# Minibinder variants against threonylcarbamoyl-AMP synthase

The target is threonylcarbamoyl-AMP synthase from Gammaproteobacteria.

Target sequence: MLQAWHLERVARVIVAGGIIAYPTEAVFGLGCDPFNYRAVSRLLMLKRRSAKKGLIVIAATLPAIERLVCFPNAARRAEINRTWPGPVTWVMPARSSVPPWLTGDRRYLAVRVTGHPIAAALCQRVGVLVSTSANPAGCGPARDPARVRAYFNGAIDYFVSGRIGDEACVSEIRDGVSGRVLRPRHGRSTTDGCSGGA

Starting binder sequence: GIQEVLEFIEKGRLNLADFNQQLAANLADKEEIKKQIKKNKEAGDKKEYDSYSKALKKLKKEIKEMIENFQNFTKRFLKKLKKLIKKALQ

Structure prediction before any mutation:
């Protein structure tokens, strides 16, 4: 999918603290280096998103996730690993090395091993990425590039062109300690829209 | 060996195909954004007009940089290919 010429360019943007846009399974997403405070802060401002809510971090492999979070026990680790790579995000206790701008007001981090080929290739090159839907708070998800570009007034540093996948909705979010579904993948009440991170 | 050279050439073909696909997508985005600029100017929607106008300016720069980046990648690719051919002929 993403070839070496493309990966070289995108990786330089991410390392420099840039914000990228890229297609995901359901919607366009935004990403940046999670350990670069200025990049994450700028991404939150573009999204009009409170830092208190925390952010999803994606990786290409389980070991990369294990460097960021603590699994509560072996049985839960096995359950989580069976959902990955895939469209399930788990919220787990963050290791002390994880900065507060990723966890918000709590010491939990939302993490996922992505199954999307573009996202996985990026993570293999740069390690881990912030991943969130490419729309400001209160706006609908972006399913085409022109809408993403218009939402952010040209503030995106690199746009990976391509088609979004066939998924109808963004990832499910589950509590890694209790196993409880915090955000269902498909079902939304009539008072809420289908939204969330990438 | 010669098989390594052939595999490297195939990687070049795949990189060119990917570049062509991405360039075509960006050019299509450019045309859609131009349509939105015209639509929103005629409708008097200044906020949307300004948003798409900024997007167009950035996209034009991105297309230029994309082409330059791929040209530089191609130069490096050809240098490595020449080295692989020399090694295979030894």

All structures and binding effects described here are computed, not measured.

## Round 1: A25V

A25V, in binder helix 1, has a negative predicted effect and is dropped. Alanine and valine both only graze target Ser161, but the binder shifts, and its Gln22 and Asn26 lose hydrogen bonds to that serine. The branched side chain may fit the original pose poorly.

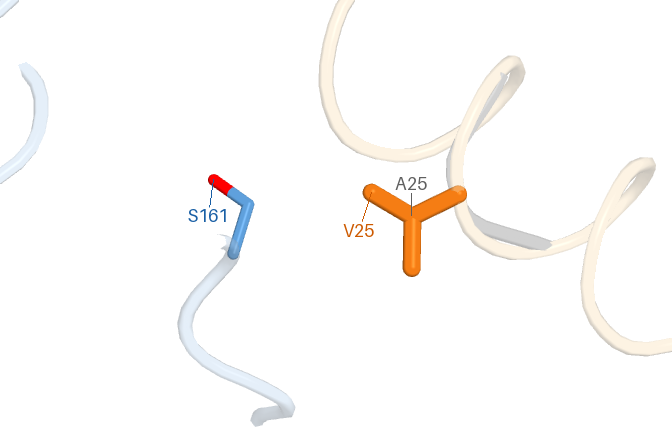
A25V beside target Ser161, with the old binder overlaid on the new pose, the old side chain gray, the new one orange and the target blue. These views use one predicted model apiece and draw its polar contacts as dashes; the description keeps to bonds found in a majority of the models.

## Round 2: N15R, A55I and K58N

N15R in helix 1, with A55I and K58N in helix 2, is strongly disfavored by the calculation, so the starting design remains the current lead. Binder Asn15 hydrogen-bonds to the backbone of target Ala4 and Trp5, while binder Ala55 rests on target Arg149 and binder Lys58 bonds to the backbone of target Ile156. The variant has no reliable pose. A long arginine may be unable to reproduce asparagine's short-range bonds, but no replacement can be singled out.

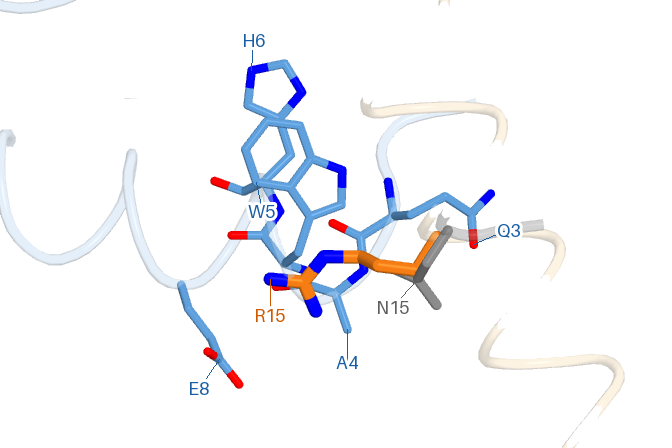
N15R overlaid on the earlier pose, near target Gln3, Ala4 and Trp5.

## Round 3: I33F, Y52E and E62F

With I33F in helix 1 and Y52E and E62F in helix 2, predicted affinity decreases sharply, and none is kept. In the current lead, Ile33 and Tyr52 cover target Ala146, and binder Glu62 forms a salt bridge with target Arg149. The variant cannot be placed with confidence. Trading an aromatic contact for a charge, and a charge pair for an aromatic ring, plausibly mismatches both sites.

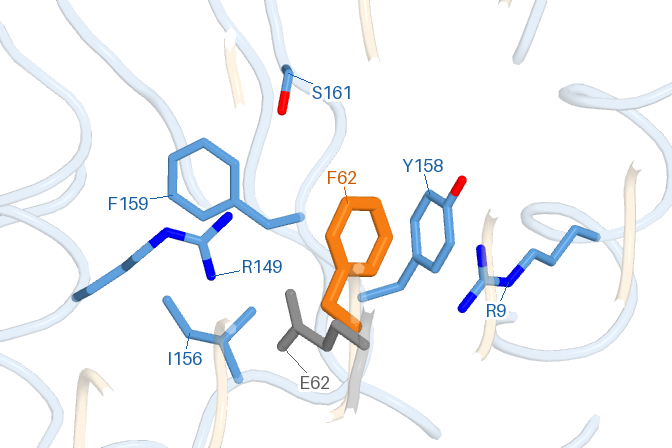
E62F overlaid on the earlier pose, near target Arg149, Tyr158 and Phe159.

## Round 4: N15Q, A55W and M66W

N15Q, A55W and M66W together are predicted to be very damaging and are discarded. Binder Asn15 and Met66 contact target Trp5 from helices 1 and 2, and binder Ala55 lies against target Arg149. No dependable complex emerges for the variant, so crowding by the two new tryptophans is only a possible cause.

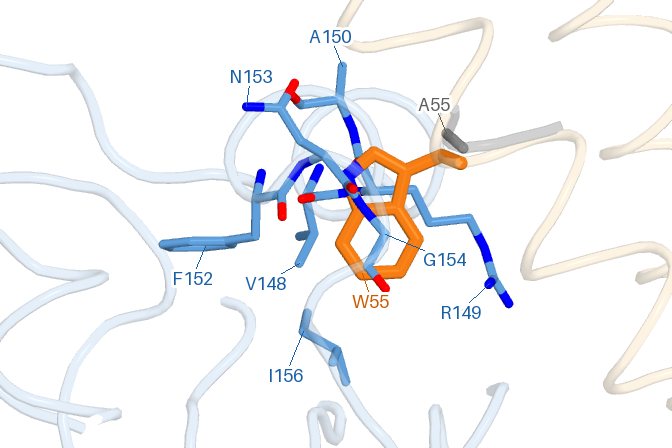
A55W overlaid on the earlier pose, near target Arg149, Ala150 and Asn153.

## Round 5: I33L

With I33L in helix 1, the modelled interface improves, and this variant becomes the current lead. Leucine sits against target Ala146, as isoleucine does. Elsewhere, binder Asp18 and Gln22 gain hydrogen bonds to target His6, while binder Asn26 loses its bond to target Ser161. Moving the side-chain branch away from the backbone may let the helix settle better while preserving the nonpolar contact.

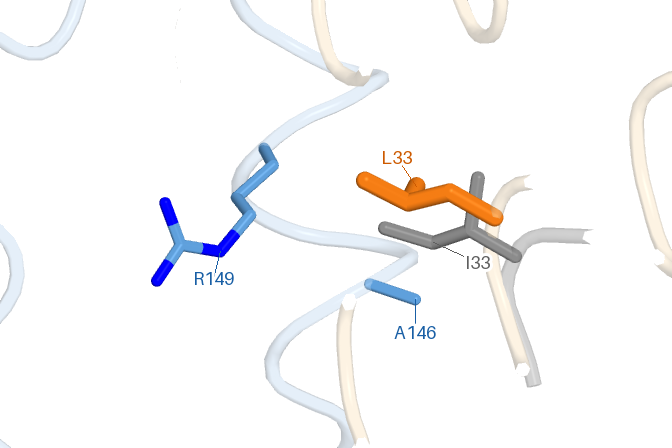
I33L with target Ala146 and Arg149.

## Round 6: Q22T, E48K and N69D

Q22T in helix 1, with E48K and N69D in helix 2, greatly increases predicted affinity, and all three enter the current lead. Binder Asn69 merely lies against target Arg9, whereas the similarly sized aspartate forms salt bridges with target Arg9 and Arg12. Binder Met66 also gains contact with target Arg9.

The other replacements give up interactions. Binder Thr22 still touches target His6 but lacks glutamine's hydrogen bonds to target His6, Phe159 and Ser161. Binder Lys48 puts a like charge beside target Arg147 in place of a salt bridge, and binder Tyr52 loses its hydrogen bond to that arginine. N69D is therefore the likeliest source of the gain, although it is not tested alone.

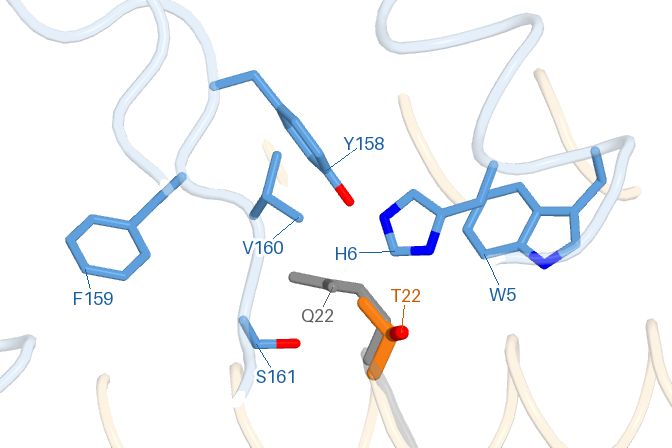
Q22T with target Trp5, His6, Phe159 and Ser161.

## Round 7: E32Q

E32Q, in helix 1, is predicted to be tolerated without clear benefit, and the current lead stands. Glutamine keeps the contact with target Ala146 and removes a negative charge near target Asp144. That repulsion apparently costs little.

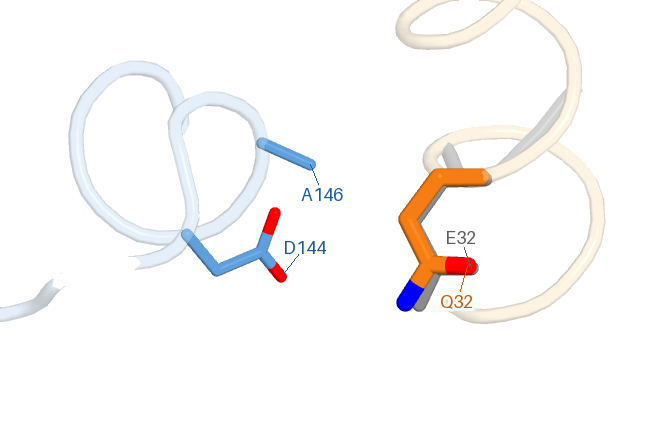
E32Q with target Asp144 and Ala146.

## Round 8: A55I

A55I alone, in helix 2, is disfavored by the calculation and is not retained. Isoleucine keeps alanine's contact with target Arg149 and also reaches target Asn153, but binder Asn26 loses the hydrogen bond it makes to that arginine in the current lead. The added bulk may disturb the polar contacts around the arginine.

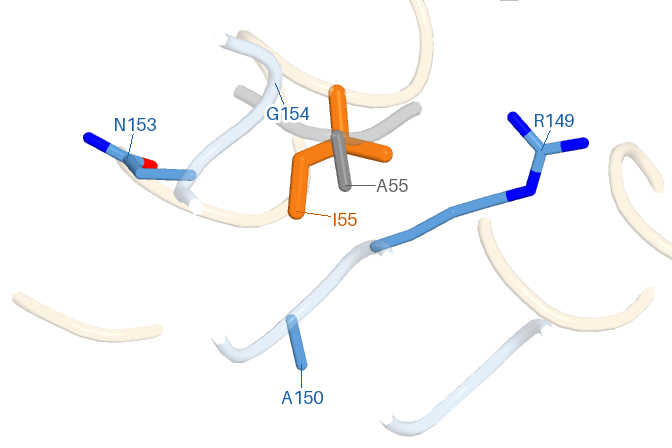
A55I with target Arg149, Ala150 and Asn153.

## Round 9: K58N, M66I and L78E

K58N, M66I and L78E, all in helix 2, leave predicted affinity about the same and are not carried forward. Binder position 58 exchanges a salt bridge with target Asp157 for hydrogen bonds to the backbone of target Gly154 and Ile156. Binder Ile66 preserves methionine's contacts with target Trp5 and Arg9 and adds target Tyr158. Binder position 78 has no lasting target contact in either form. The exchanges may each be minor, or they may cancel.

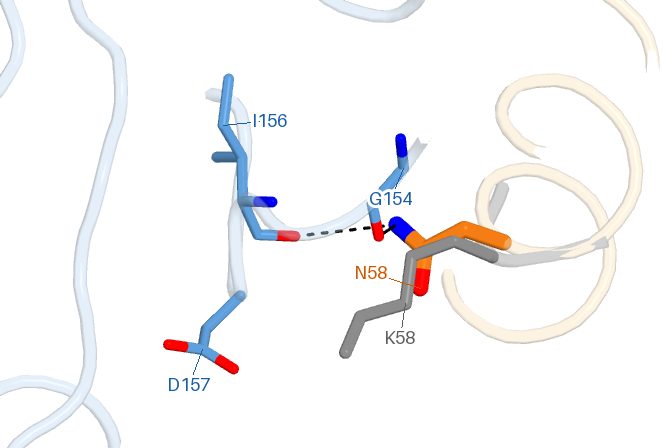
K58N with target Gly154, Ile156 and Asp157.

## Round 10: D18L, K48G and D69T

For D18L in helix 1 with K48G and D69T in helix 2, the predicted effect is strongly negative, and the current lead is unchanged. The variant's placement is uncertain, leaving only the old contacts as a guide. Leucine cannot make the side-chain hydrogen bonds of binder Asp18 to target Trp5 and His6, and threonine lacks the charge to pair with target Arg9 and Arg12. Glycine removes a like charge near target Arg147 but may destabilize the helix.

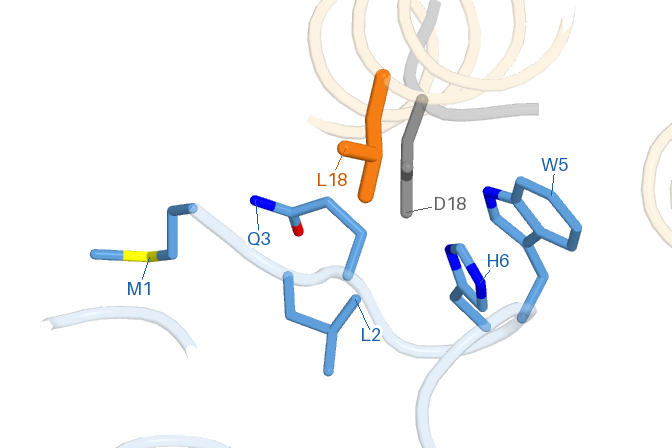
D18L with target Gln3, Trp5 and His6.

## Round 11: E32D, L33F and E65Q

When E32D and L33F in helix 1 accompany E65Q in helix 2, the modelled interface deteriorates severely, and the set is dropped. Binder positions 32 and 33 both lose contact with target Ala146, and the phenylalanine only brushes target Arg149. Binder Gln65 gives up the salt bridge to target Arg9, which now pairs with binder Glu62. Lost packing and altered charge pairing may both contribute.

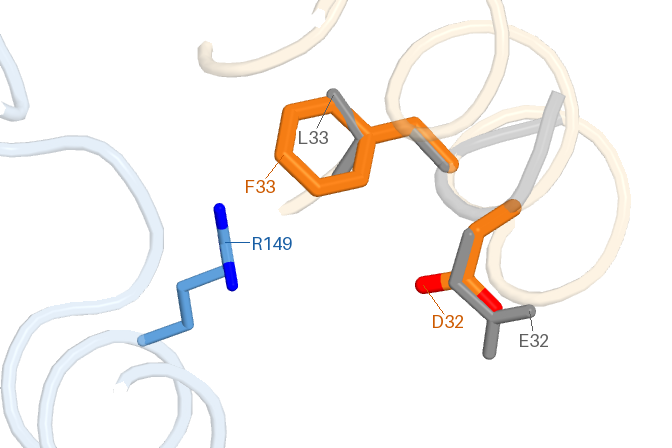
E32D and L33F near target Arg149, with the old binder overlaid on the new pose.

## Round 12: D29W, S51L and K58F

D29W in helix 1, with S51L and K58F in helix 2, produces a large decrease in predicted affinity and is rejected. Binder Trp29 lies on target Arg149 without aspartate's salt bridge, and binder Leu51 touches target Asn153 without serine's hydrogen bond. Binder Phe58 loses lysine's pairing with target Asp157 and finds no stable partner. Nonpolar bulk appears to be a poor substitute on this polar surface.

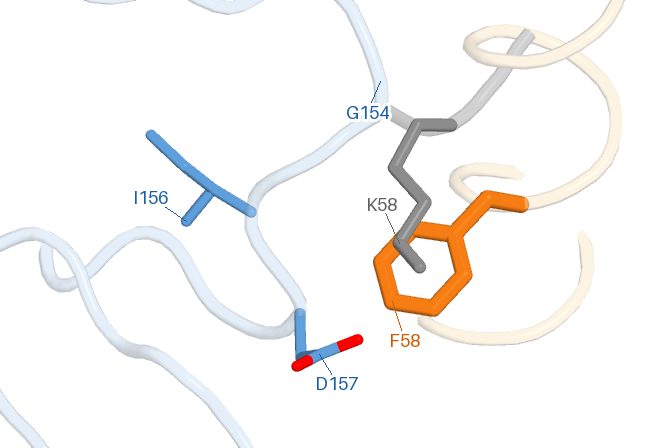
K58F with target Gly154, Ile156 and Asp157.

## Round 13: D18E

The predicted effect of D18E, in helix 1, is roughly neutral, so the current lead keeps aspartate. Glutamate preserves the hydrogen bonds to target Trp5, His6 and the Gln3 backbone, and adds packing against target Leu2 and Trp5. The carboxylate seems to matter more than the side chain's length.

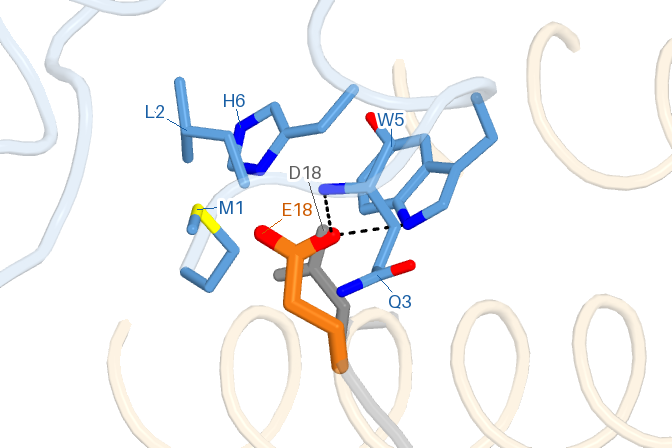
D18E with target Leu2, Gln3, Trp5 and His6.

## Round 14: D29Q, E62W and F73I

The calculation heavily disfavors the combination D29Q, E62W and F73I, and none is adopted. In the current lead, Asp29 and Glu62 form salt bridges with target Arg149 from helices 1 and 2, while binder Phe73, in helix 2, covers target Ala4, Trp5 and Glu8. The variant yields no trustworthy binding geometry. Removing both acidic partners of the arginine is a plausible cause, as is losing the aromatic ring.

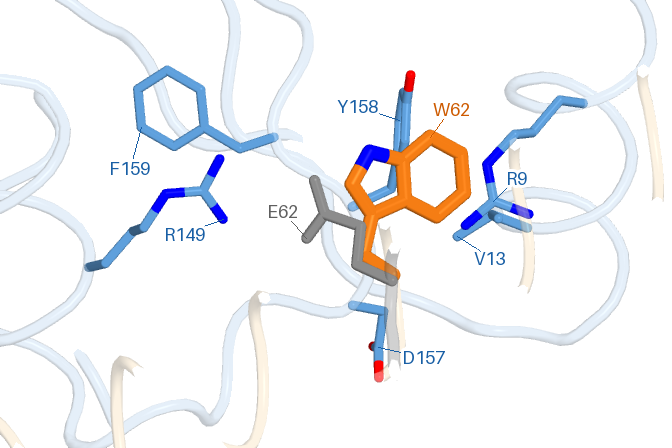
E62W overlaid on the earlier pose, near target Arg9, Arg149 and Tyr158.

## Round 15: Y52F, E65D and M66W

Y52F, E65D and M66W, all in helix 2, are predicted to be damaging and are set aside. Binder Phe52 keeps tyrosine's contact with target Ala150 and adds target Arg147, but the shorter binder Asp65 loses the salt bridge to target Arg9. Binder Trp66 adds contact with target His6, while binder Asn15 loses its hydrogen bonds to target Ala4 and Trp5. The large indole may gain packing at the expense of these bonds.

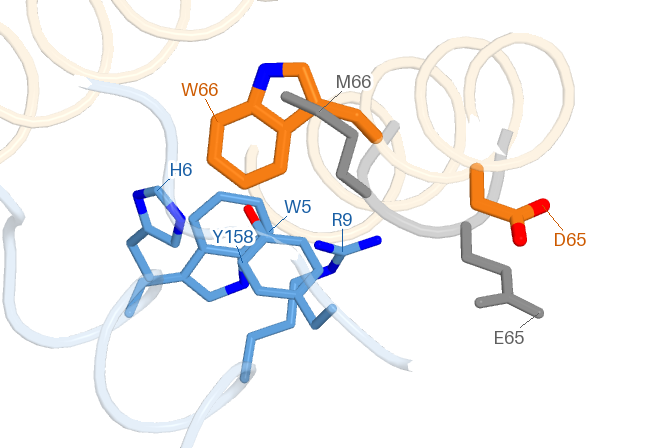
M66W and E65D with target Trp5, His6, Arg9 and Tyr158.

## Round 16: Y52F, A55E and F70Y

Y52F, A55E and F70Y, in helix 2, have a strongly negative predicted effect, leaving the current lead in place. Binder Glu55 gains a salt bridge with target Arg149, and binder Tyr70 keeps phenylalanine's contact with target Trp5. However, binder Phe52 scarcely reaches target Ala150, binder Asn26 loses its bond to target Arg149, and binder Leu33 leaves target Ala146. As with A55I, a larger residue at position 55 may unsettle nearby contacts, though its effect is not isolated here.

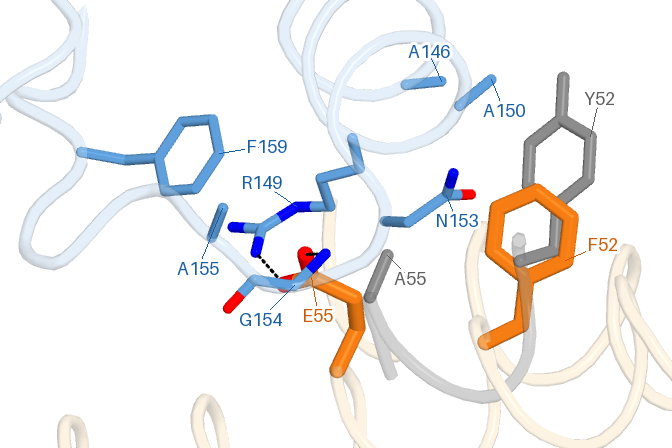
A55E and Y52F with target Ala146, Arg149, Ala150 and Gly154.

## The design with Q22T, I33L, E48K and N69D

The best design overall is that of round 6, which carries I33L from round 5. Its complex is confidently modelled, and the calculation strongly favors it over the starting design.

Final binder sequence: GIQEVLEFIEKGRLNLADFNQTLAANLADKEELKKQIKKNKEAGDKKKYDSYSKALKKLKKEIKEMIEDFQNFTKRFLKKLKKLIKKALQ

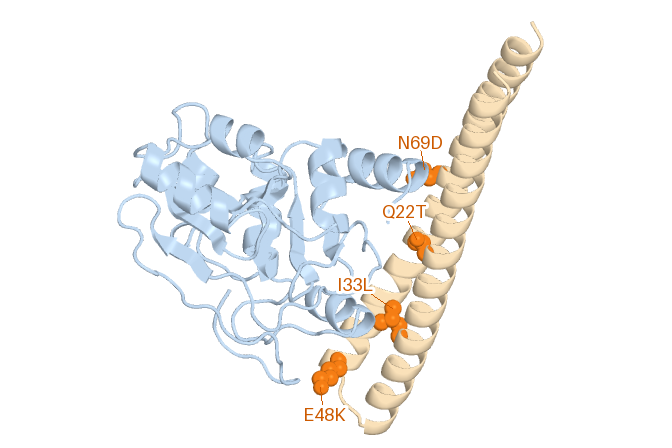
The whole final complex, with the target pale blue, the binder pale orange and the side chains of Q22T, I33L, E48K and N69D as orange spheres.

## What the predictions favor

Around target Trp5 and His6, the predictions favor hydrogen bonding from binder Asn15 and an acid at position 18, with nonpolar packing from binder Phe19, Met66, Phe70 and Phe73. They also favor acidic partners for three target arginines: binder Asp29 and Glu62 for target Arg149, binder Glu65 and Asp69 for target Arg9, and the same Asp69 for target Arg12. This support comes largely from modelled contacts and combined replacements, so individual contributions remain uncertain. Charge matching seems less important at binder positions 32, 48 and 58.

Single replacements favor leucine over isoleucine at binder position 33, against target Ala146, and alanine over the branched residues tried at positions 25 and 55. The predictions argue against enlarging those alanines or replacing the binder's charge pairs and hydrogen bonds with bulky nonpolar side chains, even where the larger residue adds a contact.